# Design review: a minibinder for a DUF6985 domain-containing protein

The target is a DUF6985 domain-containing protein from Gammaproteobacteria.

Target sequence: MTKSANTTTLDDPIFGKMAYKHSWYRRQSIYWWNTTGVDVQITAHAYNGEGISDQQRTAFSEYKERIEDIIKTSIPSISVYLKNTYDKFFSEEEVFNALTPRNILFMENGDWGILFDADIDIEHGIALYKEKGTFKVGPQDDFL

Starting binder sequence: MREEIADFLEDFRKARGELREDPRSRRIRREARDILREGRLLLRAARAHARSPEEEELVRAFAEEFEANRPLLLQ

Folding the sequences together gives this model.
């Protein structure tokens, strides 16, 4: 489903121009292994049209500055999760090939994460997320 | 709360219908998964904000419809 073109908008100094439907959102292309770009949704969660928080802005700034390093340093954790959950070893290349980023989600309290479609588990997907300052890997429902 | 849930369920049912009519479309499949993620976020927020028995029942009914129909959007 495509977001409505006739929606409330906000021009946030950190997130940029956002539209509202159930949360603040916009599209962005990001680099993902062996590609020039993958189209993802940037989401700043907000209930009932509430504004974007300063904690979300801080988290988005961290994302912008550090995402490539965060992904690279998180590959071992993703491989461990995949081995523990599905009893299957994924090399770095196999992790990147099996995961497709879809959403980068920023919670009101500043927690944030990347939601992936995962070839090995279409139903649950995978999230790499920062919760209370610690990066974790798990099914998307653990973060959502 | 009532309006937000109703607006989401309208989109959810529309996505289900679009997927049923064209289940092989990569675009429609991607949009269906996006709707599932939006639904989980809304359900989490609704649970956190429910303050009355009426709101708790709205959340329960929402959760029931969402979970019963999730598999249809995961094709």

All structures and outcomes here were computed, not measured, with each effect inferred by comparing predicted interfaces.

## Trial 1: His49→Arg

The swap His49→Arg, in the binder's second helix, ranked better than the starting design. Histidine had rested against the target's Tyr47. Arginine kept that contact and added salt bridges to the target's Glu50 and Glu108, suggesting that a long, positive side chain suited this acidic patch. Contacts also shifted elsewhere, with binder Arg33 losing its salt bridge to the target's Asp117. This design became the reference, the best so far and the basis for the next trial.

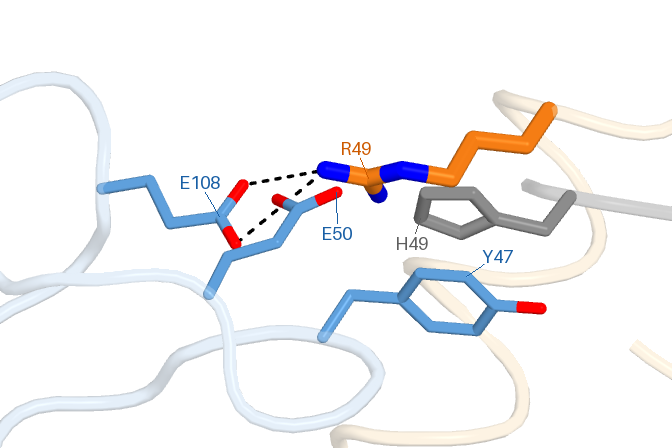
His49→Arg near the target's Tyr47, Glu50 and Glu108, with the old side chain in gray, the new one in orange and target residues in blue. Throughout, dashed lines are the polar contacts of just the one model drawn; a bond that most other predictions lack is treated as absent in the text.

## Trial 2: Arg37→Ile

Predicted affinity rose with Arg37→Ile in the second helix. Arginine had lain against the target's Asn103, Leu115 and Leu144, and isoleucine retained only the leucine contacts. The benefit probably came from covering this greasy surface with a compact hydrocarbon side chain, without placing a charge beside it. Ile37 joined the reference.

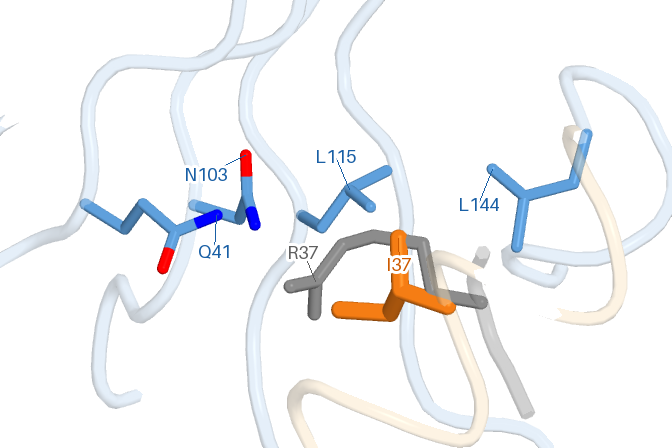
Arg37→Ile with the target's Gln41, Asn103, Leu115 and Leu144.

## Trial 3: Leu41→Gln

With Leu41→Gln, one turn further along, the modelled interaction got much weaker. Leucine had nestled among the target's His45, Leu105, Met107 and Leu144. Glutamine still reached His45 and Met107 but lost both leucines. A polar amide was presumably a poor fit for this largely hydrophobic site, and the reference kept Leu41.

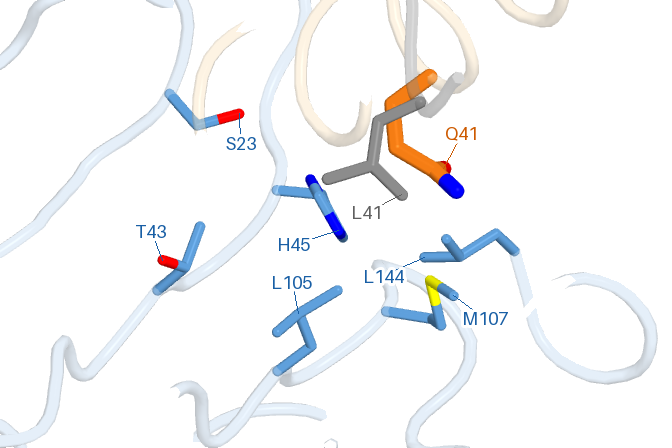
Leu41→Gln with the target's His45, Leu105, Met107 and Leu144.

## Trial 4: Glu31→Pro

Glu31→Pro ranked worse and was dropped. Neither residue made lasting contact with the target, so the contacts did not explain the result. Proline lacks the backbone hydrogen that a helix uses for hydrogen bonding, and it may have disturbed the binder's second helix.

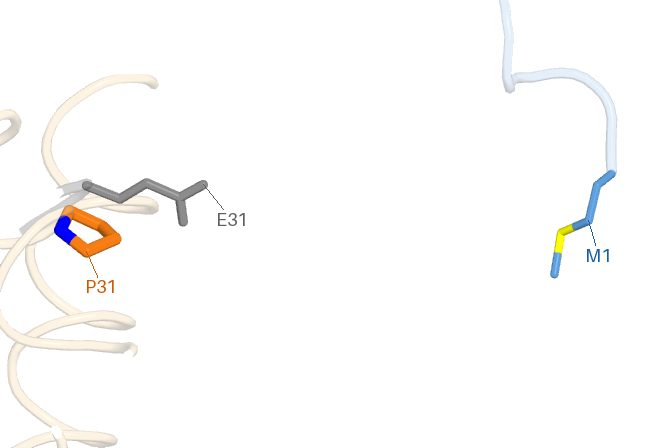
Glu31→Pro with the target's Met1.

## Trial 5: Asp34→Gln

Asp34→Gln left predicted affinity about the same. In the second helix, aspartate had only grazed the target's Arg27 and Gln41, whereas the longer glutamine formed a hydrogen bond to the target's Asn103. Such a bond may do little more than replace one to water. The reference was unchanged.

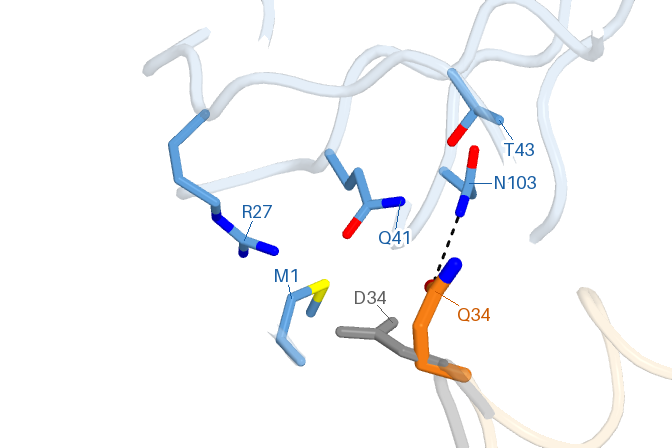
Asp34→Gln with the target's Arg27, Gln41 and Asn103.

## Trial 6: Phe8→Glu

The calculation strongly disfavored Phe8→Glu, in the binder's first helix. Phenylalanine had leaned on the target's His22. Glutamate preserved the contact and added a hydrogen bond to it, but binder Glu38 lost its bond to the target's Ser23, and binder Arg40 no longer lay against the target's Asp141. The cost of partly burying a charge may have outweighed the new bond. Phe8 stayed.

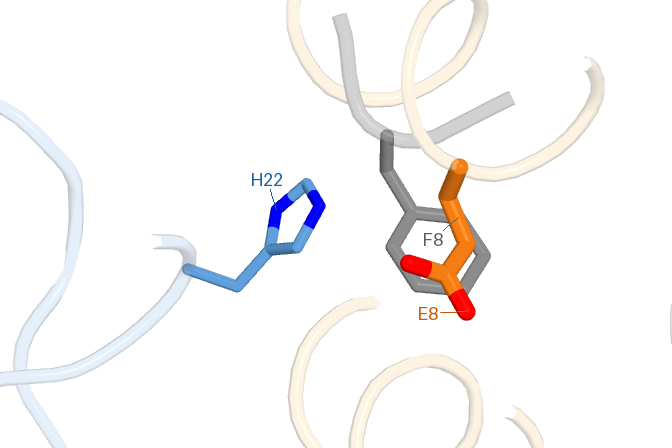
Phe8→Glu with the target's His22.

## Trial 7: Leu42→Arg

Predicted affinity fell sharply with Leu42→Arg in the second helix. Leucine had sat against the target's Tyr47. Arginine left that ring, contacting the target's His22 and hydrogen-bonding to the backbone of His22 and Ala46. Binder Arg49 also lost its salt bridge to the target's Glu108. The new polar contacts apparently could not replace a nonpolar partner for Tyr47, and the swap was discarded.

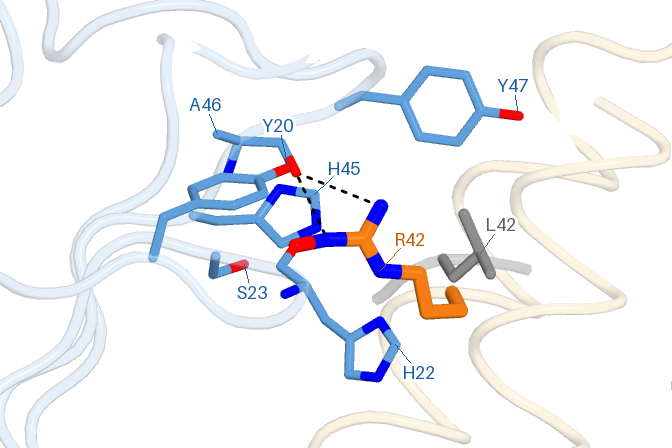
Leu42→Arg with the target's His22, Ala46 and Tyr47.

## Trial 8: Arg44→Phe

Arg44→Phe was expected to reduce affinity greatly. From the second helix, arginine had donated a hydrogen bond to the backbone of the target's Phe143, near the end of that chain. The phenyl ring could not make this bond and found no stable contact in its place. Reach and hydrogen bonding seemed to matter more here than hydrophobic bulk, and Arg44 remained.

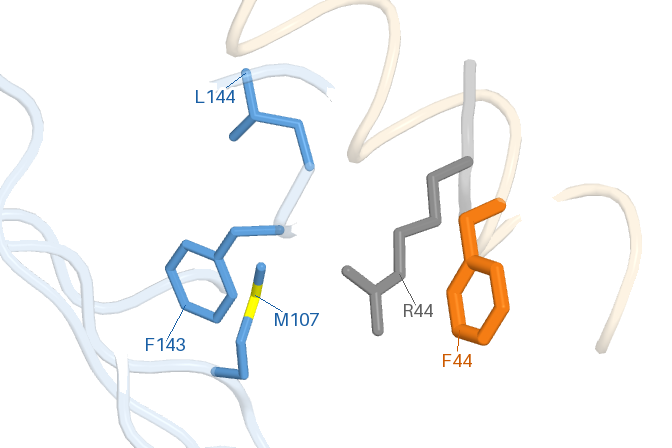
Arg44→Phe with the target's Met107, Phe143 and Leu144.

## Trial 9: Glu4→Val, Asp34→Gln and Ala45→Ser

Together, Glu4→Val, Asp34→Gln and Ala45→Ser were favored by the calculation. In the first helix, Val4 kept glutamate's contacts with the target's Tyr47 and Asn48, while shedding a charge and the hydrogen bond to Asn48. In the second, Gln34 met the target's Gln41 and again bonded to Asn103. Ser45 stayed against the target's Tyr47, as alanine had, and added a hydrogen bond to the target's His45. Binder Asp11 lost its salt bridge to the target's Lys21.

Since Asp34→Gln had been neutral alone, the gain probably involved the other swaps or the combination, but none could be singled out. All three entered the reference.

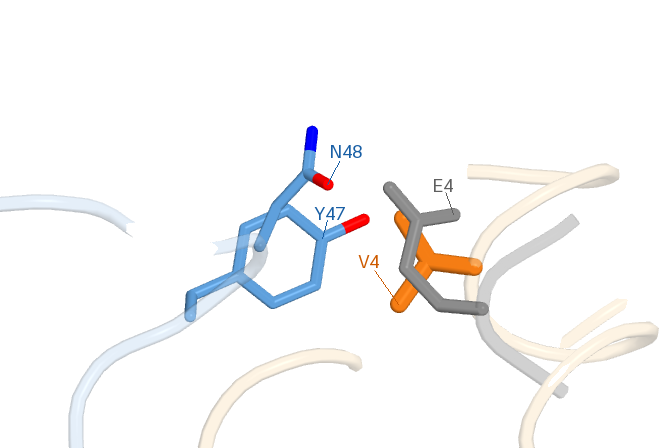
Glu4→Val with the target's Tyr47 and Asn48.

## Trial 10: Glu38→Gln

The ranking hardly moved with Glu38→Gln in the second helix. Both side chains touched the target's His22, but glutamine exchanged a hydrogen bond to the target's Ser23 for one to the backbone of its Lys21. The negative charge therefore appeared dispensable when a polar group of similar size took its place. The reference retained Glu38.

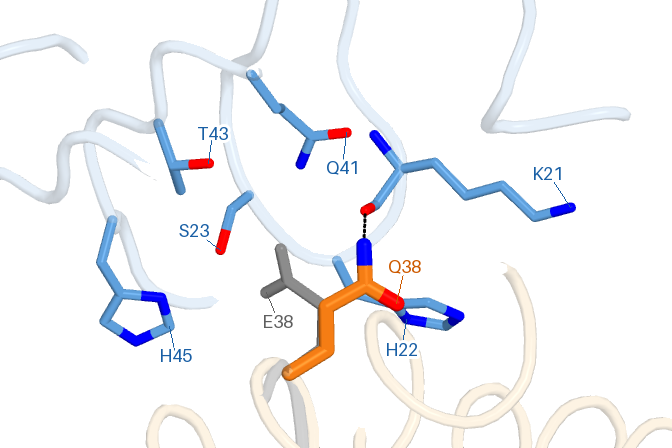
Glu38→Gln with the target's Lys21, His22 and Ser23.

## Trial 11: Arg33→Thr

Arg33→Thr made no clear difference to the modelled interaction. Arginine had reached from the second helix to hydrogen-bond with the backbone of the target's Ile122, while the short threonine made no persistent contact. Binder Arg40 also lost a bond to the backbone of the target's Asp141. These bonds seemed to contribute little, unlike that of binder Arg44. The swap was not carried forward.

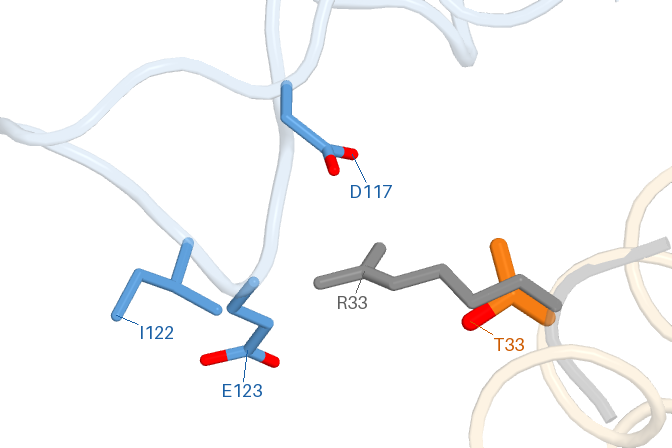
Arg33→Thr with the target's Asp117, Ile122 and Glu123.

## Trial 12: Arg30→Phe

Arg30→Phe, in the second helix, was expected to enhance affinity. The binder's arginine had sat close to the target's Arg27, pairing like charges. Phenylalanine instead settled against the target's Arg27, Asp39, Val40 and Arg102. Relief of repulsion and the new packing plausibly both helped, as aromatic rings sit well against arginine side chains.

Binder Glu31 also gained a salt bridge to the target's Arg27, and binder Asp11 regained its bridge to Lys21, although binder Arg70 lost one to the target's Asp141. This design became the reference.

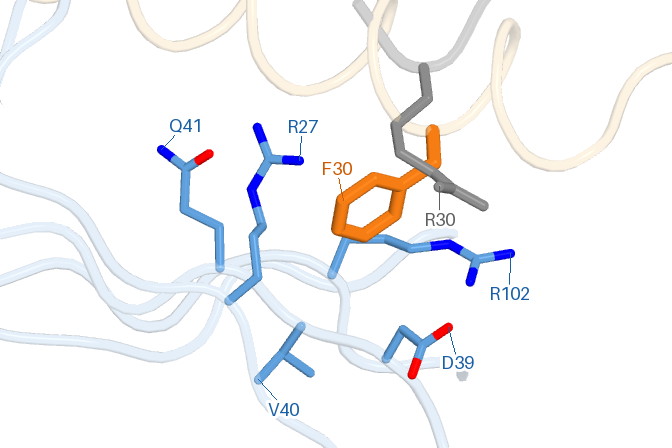
Arg30→Phe with the target's Arg27, Asp39, Val40 and Arg102.

## Trial 13: Asp11→Tyr, Arg49→Leu and Gln75→Asp

The modelled interaction got weaker with Asp11→Tyr, Arg49→Leu and Gln75→Asp combined. In the first helix, Tyr11 touched the target's Lys21 and His22 but lacked aspartate's salt bridge to the former and hydrogen bond to the latter. Leu49 kept the contact with the target's Tyr47 and lost the salt bridge to Glu50. At the binder's C-terminus, Gln75 had brushed the target's Ile122, and aspartate made no regular contact.

Losing the charge pairs was a plausible cause, consistent with trial 1, though the swaps could not be judged separately. None was kept.

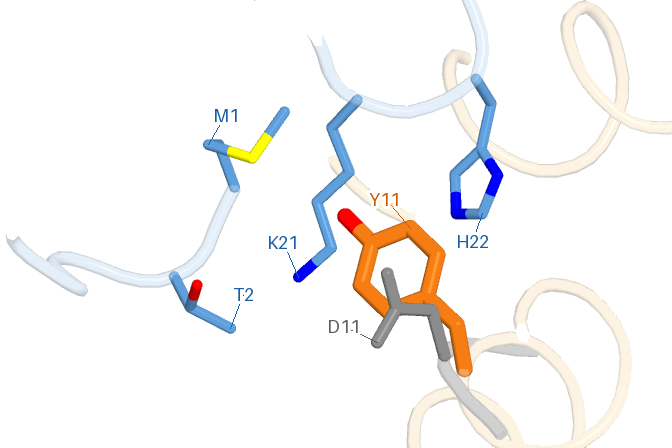
Asp11→Tyr with the target's Lys21 and His22.

## Trial 14: Phe8→His, Phe30→Tyr and Glu38→Arg

The combination of Phe8→His, Phe30→Tyr and Glu38→Arg ranked far worse. His8 still met the target's His22, but with a more polar ring. Tyr30 hydrogen-bonded to the target's Gln41 and stayed against Arg102, while losing phenylalanine's contacts with Arg27, Asp39 and Val40. Arg38 retained glutamate's contacts with the target's His22 and Gln41 but lost the bond to Ser23.

Poorer packing at binder position 30, added polarity at 8 or charge reversal at 38 could each have contributed. The reference stood.

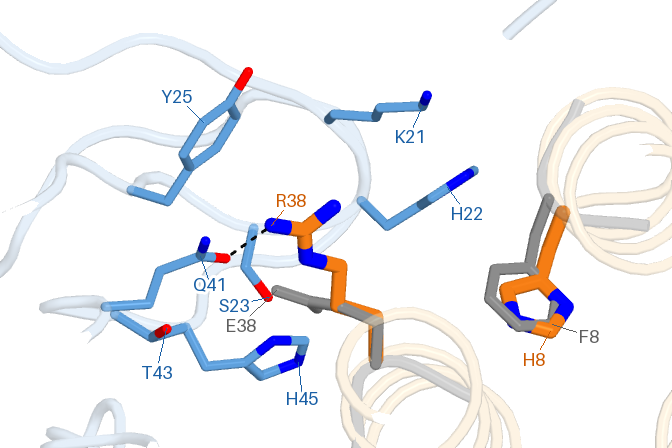
Glu38→Arg and Phe8→His with the target's Lys21, His22, Ser23 and Gln41.

## Trial 15: Phe8→Val

Predicted affinity held about level with Phe8→Val. Valine touched the target's His22 just as phenylalanine had, although binder Ile37 lost contact with the target's Leu144. Set beside the glutamate result, this suggested that position 8 needed nonpolar character more than an aromatic ring. The reference kept Phe8.

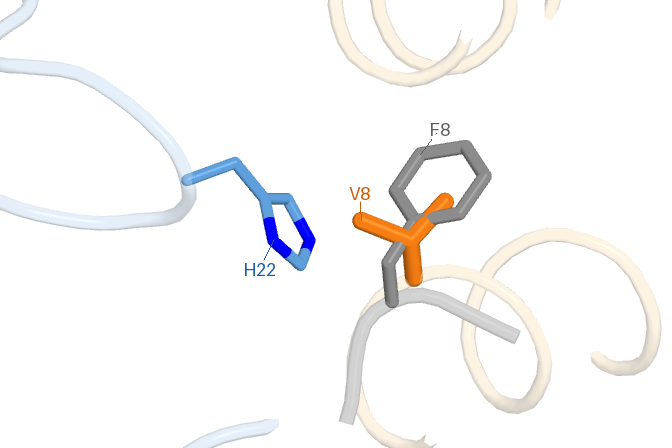
Phe8→Val with the target's His22.

## Trial 16: Glu10→Ala

The calculation was essentially indifferent to Glu10→Ala in the first helix. Neither side chain engaged the target consistently, and alanine is readily accommodated in helices. Binder Arg70 regained its salt bridge to the target's Asp141 without a clear benefit. The swap was not adopted.

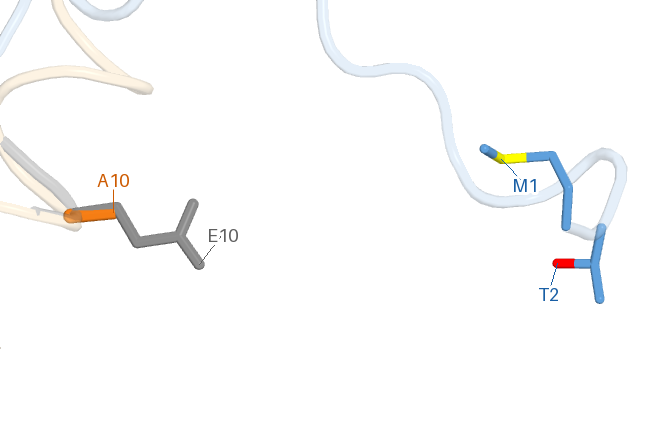
Glu10→Ala with the target's Met1 and Thr2.

## The best design

The reference from trial 12 was the best overall, carrying Glu4→Val, Arg30→Phe, Asp34→Gln, Arg37→Ile, Ala45→Ser and His49→Arg. It ranked far better than the starting design, and its interface was predicted with confidence.

Final binder sequence: MREVIADFLEDFRKARGELREDPRSRRIRFEARQILIEGRLLLRSARARARSPEEEELVRAFAEEFEANRPLLLQ

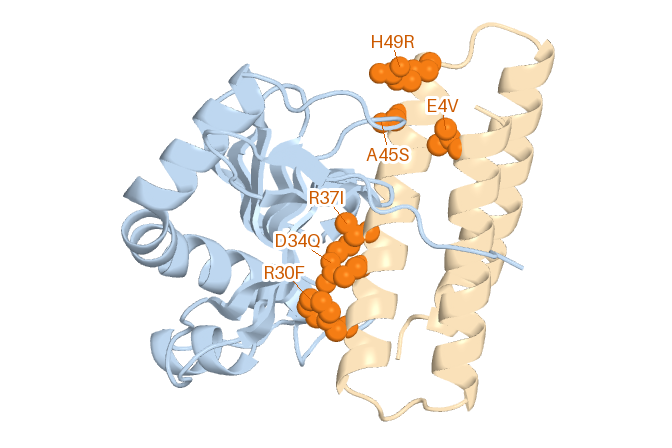
The whole final complex, with the target in pale blue, the binder in pale orange and side chains that differ from the start as orange spheres.

## What this target wants from a binder

The predictions favored an interface carried mainly by the binder's second helix, with nonpolar side chains at its center. Ile37 and Leu41 covered the target's Leu105, Met107, Leu115 and Leu144 between them, and Leu42 lay against its Tyr47. Phenylalanine at binder position 30 suited the surface around the target's Arg27 and Arg102. On the first helix, either phenylalanine or valine at position 8 served against the target's His22.

Among polar contacts, the calculation favored arginine at binder position 44, reaching the target's Phe143 backbone, and at 49, facing its acidic patch around Glu50. Val4, Gln34 and Ser45 were favored only as a set, and the support for keeping binder Asp11 also came from a combined trial. Binder positions 10, 33 and 38 tolerated alanine, threonine and glutamine, respectively.

The predictions argued against glutamine at binder position 41, glutamate at 8, arginine at 30, 37 or 42, phenylalanine at 44 and proline at 31. Extra hydrogen bonds alone were a poor guide to predicted affinity, especially when they came at the expense of a nonpolar side chain.